The target is a PQQ-binding-like beta-propeller repeat protein from Gammaproteobacteria, possibly just one domain of it. Its binding site combines strands, neighbouring loops and a short helical stretch near the C-terminus.

Target sequence: MCPGFQSNSRPAPPVVAPIERNGIRYEQDMQSYDHGGDQPGGYLTAIDVKTGERLWMVKVYEVSDQSESGVDSIGIYFKSMALIPGRDALEIEDETGRRFIFDLINKTSDQVSETLIDTLGPIKIPQ

Starting binder, a 77-residue minibinder with three helices: SEEDIKKIMENSYGLILEARVFLTKYAKKNGPISSEKALEKATKIFLKEELKEFGLNGVSEKEVEEIVKFIIRKVMQ

Predicted complex (target, then binder):
Amino acid sequence: MCPGFQSNSRPAPPVVAPIERNGIRYEQDMQSYDHGGDQPGGYLTAIDVKTGERLWMVKVYEVSDQSESGVDSIGIYFKSMALIPGRDALEIEDETGRRFIFDLINKTSDQVSETLIDTLGPIKIPQ
Amino acid sequence: SEEDIKKIMENSYGLILEARVFLTKYAKKNGPISSEKALEKATKIFLKEELKEFGLNGVSEKEVEEIVKFIIRKVMQ
């Protein structure tokens, strides 16, 4: 069981290895409620490797179960995390299969569209 | 230059991911992209910002158009 995770009738989330880059360790924050978070899962934290100081914590995505019925959410945690080669960014996949690009400079998250169907209008673009 | 184009096309994974994000945001802001010319325009805007960010100042307009077509082919796969 990961440190700080308290199971609420769900299996423990996948273990996602931290990524170190330029003296900073990037990892999923499993104690996000203690650090000001408001949802179970979805937080990325940056830690100074030399000092152990948490530099920031940022929400990567919304966990929306709490809006429907008042039943406590079991959470949506990272499934995988990897540095995007040649960029100051991470690719993060959550347990539901959503993929995100997290910009390490601006500390912003954008979901990657799996198809461009909703992007394109009614006229087909030839391939 | 030819070396810059070759590097872009060989290491394109991140570029294509970012293009998908950009085009999705562009369509949300401006409405669905409904023509090849509109898609080329949006993709060119994305690419010019990428080239500036990576300091690739020696890419000609003709080379830009080639890379735009490459990006479109990849995101449409």

All structures and outcomes here are model predictions, with no experimental testing behind them. Every change is made to the binder, and each design is compared with the baseline, the best design so far.

## Design 1: positions 14 and 33

Q: Binder Gly14, in helix 1, grazes target Ile84 and Arg87. Binder Ile33, in a loop, rests on target Leu120 and forms backbone hydrogen bonds with Thr119 and Gly121. How does p.Gly14Tyr/p.Ile33Phe alter the interaction?

A: The predicted interaction is greatly diminished, and no reliable complex emerges. Both changes add bulk, but this design cannot separate their effects.

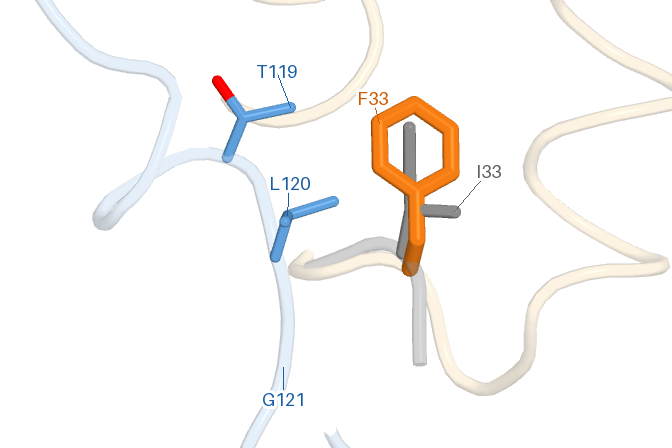
The p.Ile33Phe change overlaid on the earlier pose near target Thr119, Leu120 and Gly121, with the old side chain gray, the new one orange and target residues blue. Only one of the repeated predictions is pictured each time, with dashes for its possible hydrogen bonds; the description keeps to bonds found in a majority of the models.

## Design 2: position 14

Q: Binder Gly14 only brushes target Ile84 and Arg87. True or false: p.Gly14Tyr alone would outperform the baseline.

A: False, it is predicted to underperform. Tyr14 lies against target Ile84, Pro85 and Glu91, and binder Tyr13, Glu53 and Phe54 gain contacts too. These additions do not explain the loss. The milder outcome does suggest that Phe33 contributed to the drop in design 1.

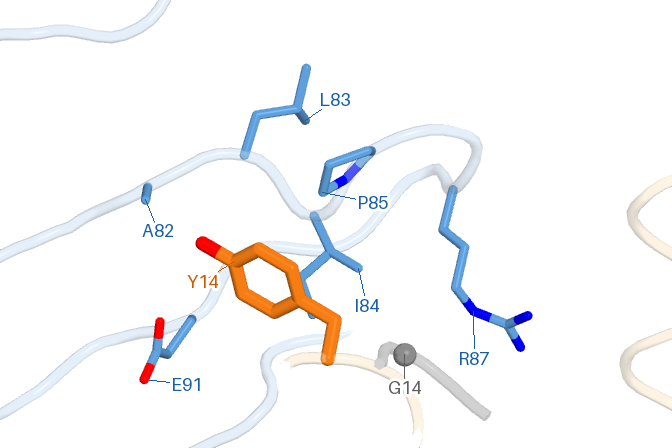
The p.Gly14Tyr change beside target Ile84, Pro85, Arg87 and Glu91.

## Design 3: position 21

Q: Binder Val21, in helix 1, nestles against target Ile101, Asp110 and Val112. Is p.Val21Ala something I'd regret ordering?

A: Probably; predicted binding gets much worse, with no convincing placement of the binder. Alanine lacks valine's branches, so it likely leaves a gap over this largely hydrophobic patch.

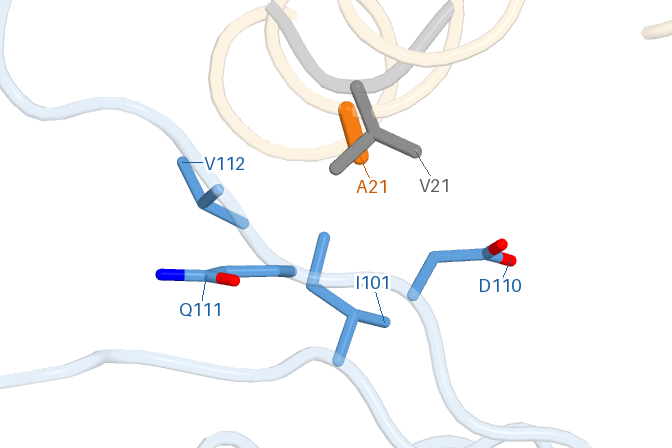
The p.Val21Ala change beside target Ile101, Asp110 and Val112.

## Design 4: position 11

Q: Binder Asn11, in helix 1, has no lasting contact with the target. Quick sanity check on p.Asn11Leu: gain, loss or wash?

A: A predicted gain, and Leu11 joins the baseline. It lightly touches target Pro85 and Gly86, while binder Leu17 gains packing against target Ile84. Leucine favors helices and suits a nonpolar neighbour like proline, so it may steady this edge of the interface.

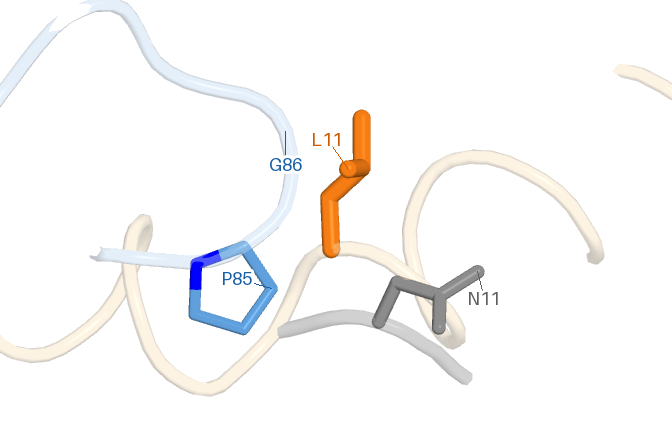
The p.Asn11Leu change beside target Pro85 and Gly86.

## Design 5: position 33

Q: Binder Ile33 leans on target Leu120 while its backbone pairs with Thr119 and Gly121. What is your best estimate: does p.Ile33Phe strengthen, weaken or preserve binding?

A: It weakens binding sharply, by this estimate, and the binding arrangement becomes uncertain. In this baseline, the loop may be unable to accommodate a ring while keeping its backbone pairing.

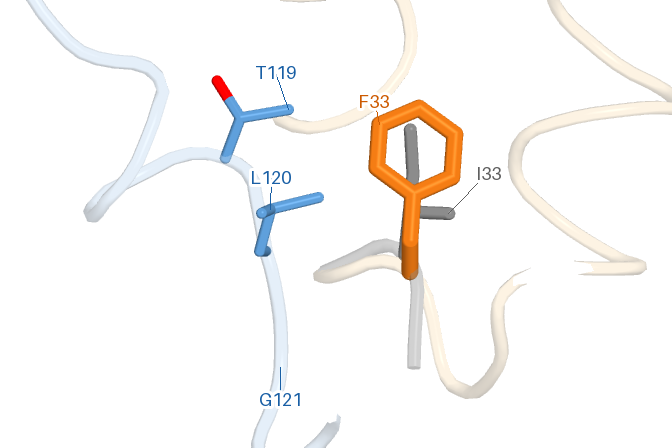
The p.Ile33Phe change overlaid on the earlier pose near target Thr119, Leu120 and Gly121.

## Design 6: position 14

Q: Binder Gly14 still skims target Ile84 and Arg87. With Leu11 present, how does p.Gly14Tyr alter the interaction?

A: The modelled interaction is strongly diminished. Tyr14 again meets target Ile84, Pro85 and Glu91, and binder Leu11, Tyr13 and Phe54 add contacts. However, binder Leu17 leaves target Ile84, and binder Ile33 loses its backbone bonds to target Thr119 and Gly121. Fitting the ring here may shift the binder enough to disturb that distant pairing.

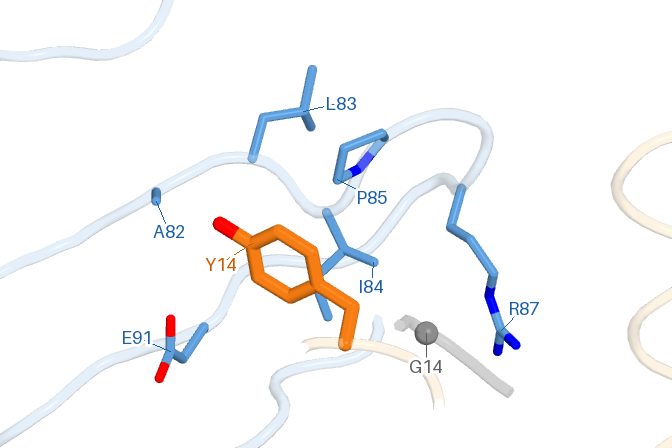
The p.Gly14Tyr change beside target Ile84, Pro85, Arg87 and Glu91.

## Design 7: position 35

Q: Binder Ser35, in the loop after helix 1, makes faint contact with target Ile123. True or false: p.Ser35Arg would outperform the baseline.

A: False, it is expected to underperform badly, and no dependable complex is found. A long, charged side chain probably suits the hydrophobic surroundings poorly. Serine may also help cap the start of binder helix 2.

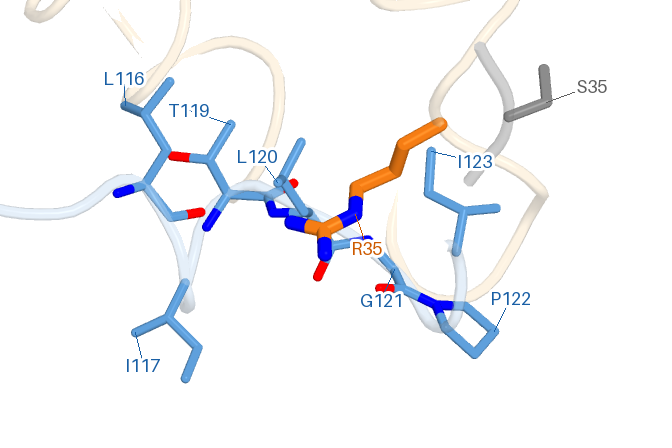
The p.Ser35Arg change overlaid on the earlier pose near target Leu116, Leu120 and Ile123.

## Design 8: position 17

Q: Binder Leu17, in helix 1, sits among target Ile84, Glu91, Ile101 and Val112. Would I regret ordering p.Leu17Phe?

A: Probably; computed binding falls steeply, leaving no trustworthy pose. Phenylalanine is hydrophobic too, so the likely problem is shape: a broad, rigid ring in a space that fits leucine.

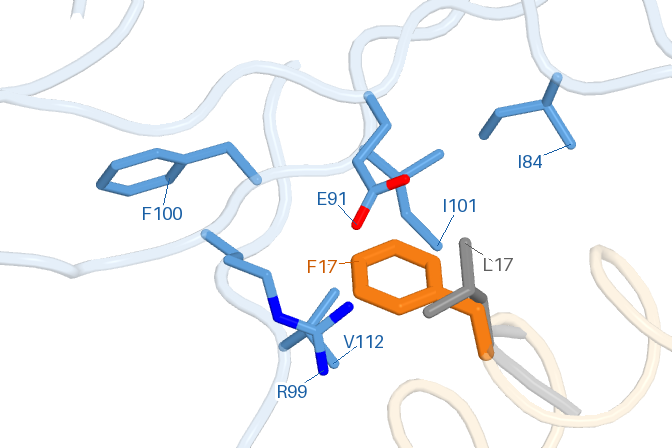
The p.Leu17Phe change overlaid on the earlier pose near target Ile84, Glu91, Ile101 and Val112.

## Design 9: position 54

Q: Binder Phe54, in helix 2, lies against target Arg87. Is p.Phe54Trp a gain, a loss or a wash?

A: Roughly a wash in the prediction, so Phe54 stays. Trp54 only brushes target Arg87. The position seems to tolerate a larger aromatic ring without benefiting from it.

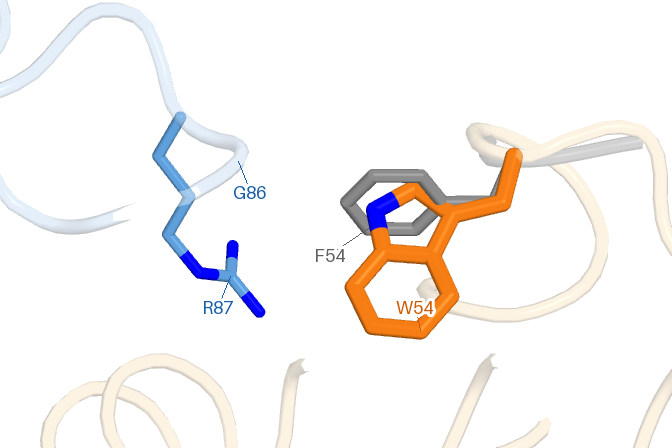
The p.Phe54Trp change beside target Gly86 and Arg87.

## Design 10: positions 33 and 50

Q: Binder Ile33 contacts target Leu120 and pairs with the backbone of Thr119 and Gly121. Binder Glu50, in helix 2, forms a salt bridge with target Arg87. Does p.Ile33Phe/p.Glu50Trp strengthen, weaken or preserve binding?

A: It strengthens binding, by this estimate, and both changes enter the baseline. Phe33 keeps the backbone bonds but not the Leu120 packing. Trp50 just grazes target Arg87, whose salt bridge passes to binder Glu53. Binder Leu11 and Thr24 settle against target Pro85 and Ser113, respectively, while binder Glu18 and Met76 lose some packing.

Phe33 alone fared badly in design 5, so Trp50 appears to make it acceptable, though the contacts do not show how. Trp50 has not been tried by itself.

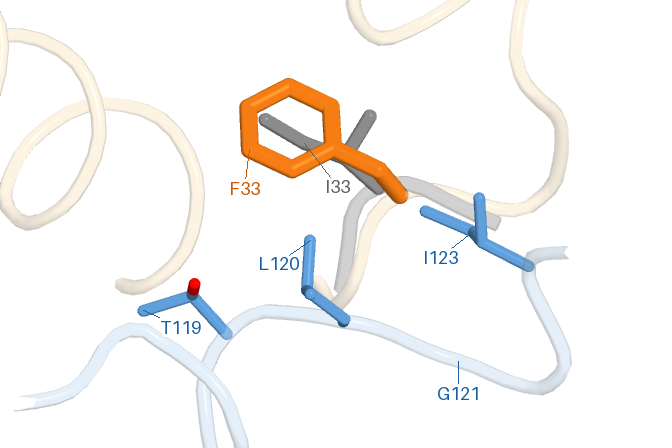
The p.Ile33Phe change beside target Thr119, Leu120, Gly121 and Ile123.

## Design 11: positions 18 and 25

Q: In binder helix 1, Glu18 forms a salt bridge with target Arg87 and touches Ile101, while Lys25 forms one with target Asp110. How does p.Glu18Pro/p.Lys25Gln alter the interaction?

A: The predicted interaction is severely diminished, with no credible docking. Both charges disappear, and proline may kink the main binding helix. Either change could be responsible.

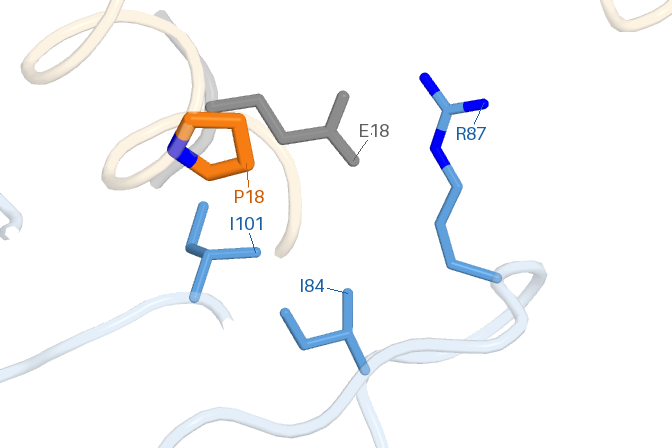
The p.Glu18Pro change overlaid on the earlier pose near target Ile84, Arg87 and Ile101.

## Design 12: position 54

Q: Binder Phe54 now covers target Gly86 and Arg87. True or false: p.Phe54Glu would outperform the baseline.

A: False, it is predicted to do far worse, and its position on the target is unresolved. Glutamate could in principle pair with arginine, but the earlier tolerance of tryptophan suggests that a large nonpolar surface matters more here.

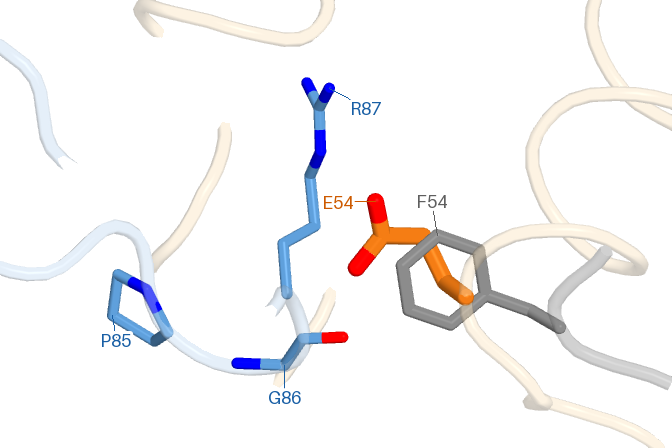
The p.Phe54Glu change beside target Pro85, Gly86 and Arg87.

## Design 13: positions 13 and 75

Q: Binder Tyr13, in helix 1, rests on and hydrogen-bonds to target Glu91. Binder Val75, in helix 3, touches target Leu116. Is p.Tyr13Lys/p.Val75Leu an order I'd regret?

A: Probably; expected binding gets much worse. Lys13 finds no stable partner despite the nearby glutamate, whereas Leu75 still reaches target Leu116. Binder Leu17, Glu18 and Lys25 lose packing, although Leu39 and Met76 gain some. Losing the tyrosine plausibly loosens helix 1, but Leu75 may share the blame.

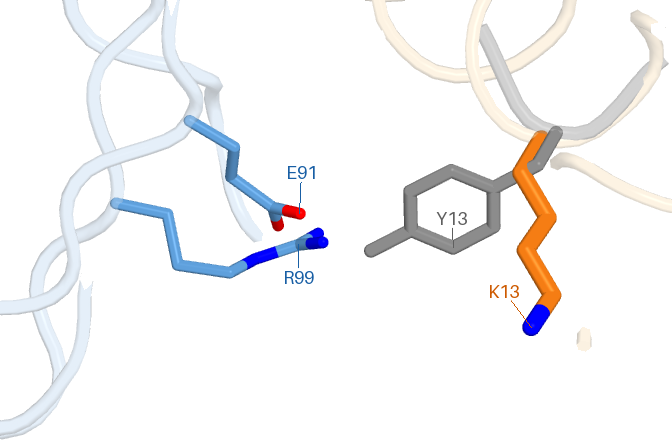
The p.Tyr13Lys change beside target Glu91 and Arg99.

## Design 14: positions 27 and 36

Q: Binder Ala27, in helix 1, abuts target Thr119. Binder Glu36, in helix 2, skims target Ile123, Lys124 and Pro126. Quick check on p.Ala27Asn/p.Glu36Met: gain, loss or wash?

A: A predicted loss. Asn27 hydrogen-bonds to the backbone and side chain of target Thr119. Binder Met36 and Met76 reach target Ile125, while binder Glu18 leaves target Ile101. The contacts give no clear explanation, though burying a polar amide could cost more than its bonds repay.

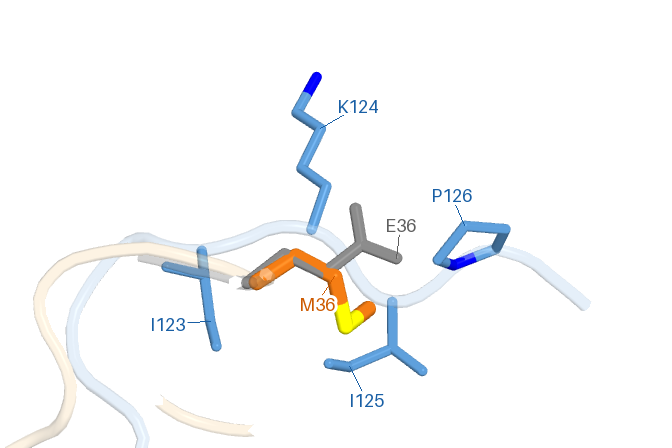
The p.Glu36Met change beside target Ile123, Lys124, Ile125 and Pro126.

## Design 15: positions 13 and 17

Q: Binder Tyr13 hydrogen-bonds to target Glu91, and binder Leu17 fits among target Ile84, Glu91, Ile101 and Val112. Would you expect p.Tyr13Glu/p.Leu17Asn to strengthen, weaken or preserve binding?

A: It weakens binding greatly, by this estimate, and no reliable arrangement remains. Glu13 could repel target Glu91, and Asn17 would put a polar group on a hydrophobic patch. Their separate effects are unknown.

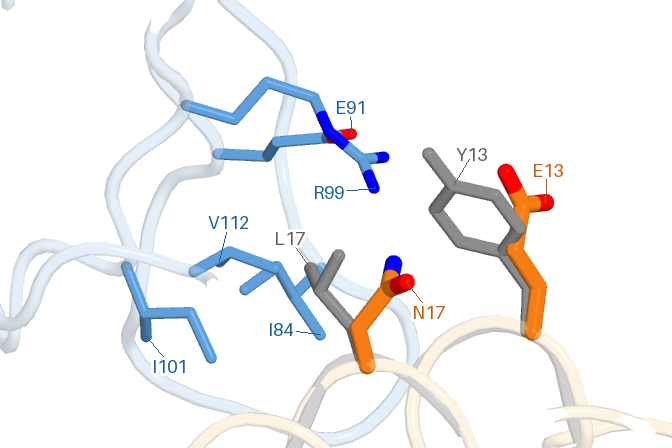
The p.Tyr13Glu/p.Leu17Asn changes overlaid on the earlier pose near target Ile84, Glu91, Arg99, Ile101 and Val112.

## Design 16: positions 39 and 53

Q: In binder helix 2, Leu39 lightly touches target Leu120 and Ile125, and Glu53 forms a salt bridge with target Arg87. How does p.Leu39Pro/p.Glu53Val alter the interaction?

A: The computed interaction is heavily diminished, without a convincing complex. Proline may disrupt the helix, and valine cannot form the salt bridge. Either or both could matter.

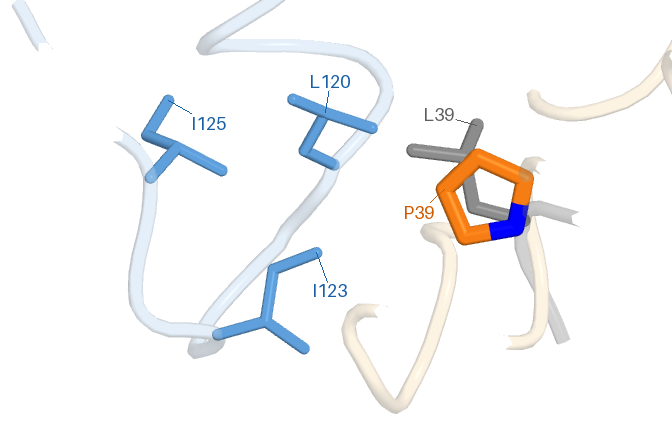
The p.Leu39Pro change overlaid on the earlier pose near target Leu120, Ile123 and Ile125.

## Design 17: position 14

Q: Binder Gly14 grazes target Ile84 in a baseline carrying Leu11, Phe33 and Trp50. True or false: p.Gly14Tyr would outperform it.

A: True, it is predicted to outperform it, and Tyr14 is kept. The ring lies on target Ile84 and Pro85, without the Glu91 packing seen in designs 2 and 6. Binder Leu23 gains contact with target Leu116, and binder Leu17 gives up target Ile84. Unlike in design 6, the backbone pairing at binder position 33 survives. Phe33 and Trp50 may together seat the binder in a way that leaves room for tyrosine.

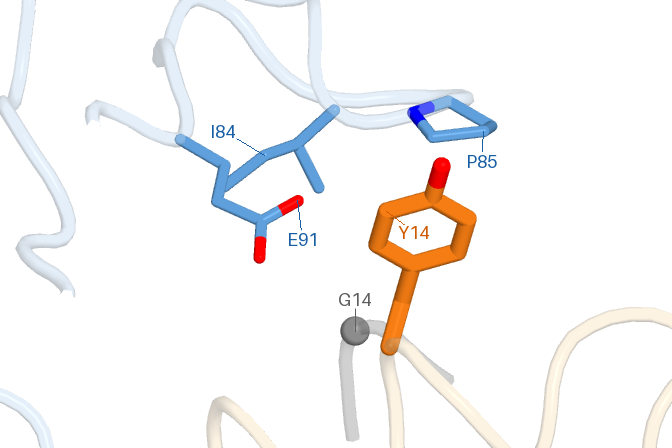
The p.Gly14Tyr change beside target Ile84, Pro85 and Glu91.

## What the predictions favor

Design 17 is the best overall. It carries p.Asn11Leu/p.Gly14Tyr/p.Ile33Phe/p.Glu50Trp and is predicted to bind far better than the starting design, with a confidently modelled interface.

Final binder sequence: SEEDIKKIMELSYYLILEARVFLTKYAKKNGPFSSEKALEKATKIFLKEWLKEFGLNGVSEKEVEEIVKFIIRKVMQ

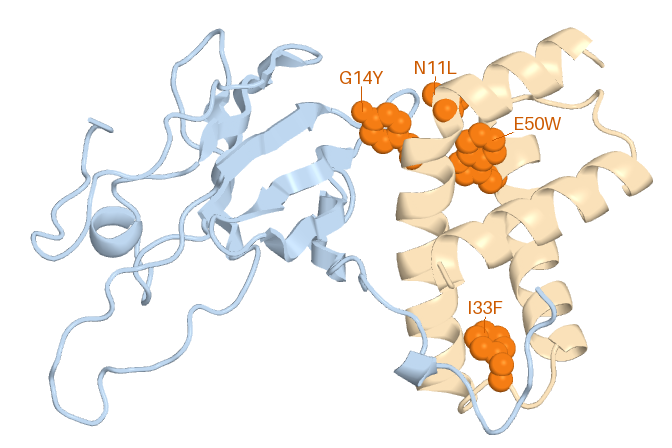
The final complex, with the target pale blue, the binder pale orange and side chains that differ from the start as orange spheres.

The predictions favor a closely fitted helix 1. Binder Leu17 and Val21 supply medium-sized aliphatic side chains over target Ile101 and Val112. Around them, binder Tyr13 hydrogen-bonds to target Glu91 and Arg99, binder Arg20 to the backbone of target Ser113 and Glu114, and binder Lys25 pairs with target Asp110.

At the target loop from Ile84 to Arg87, the favored binder has hydrophobic Leu11, an aromatic ring at 54, and acidic Glu18 and Glu53 facing the arginine. At the other end, it keeps the backbone of position 33 paired with target Thr119 and Gly121, while binder Leu23, Val75 and Met76 cover target Leu116. Tyr14 helps only alongside Phe33 and Trp50, and Phe33 only succeeds with Trp50, so these are best kept as a set.

The predictions argue against shrinking binder Val21, putting a ring at 17, or placing arginine at 35 or glutamate at 54. Helical prolines, charged replacements for Tyr13 and the Asn27/Met36 pair also look unfavorable, though the evidence comes only from combined changes. Extra contacts alone are no guarantee of better predicted binding.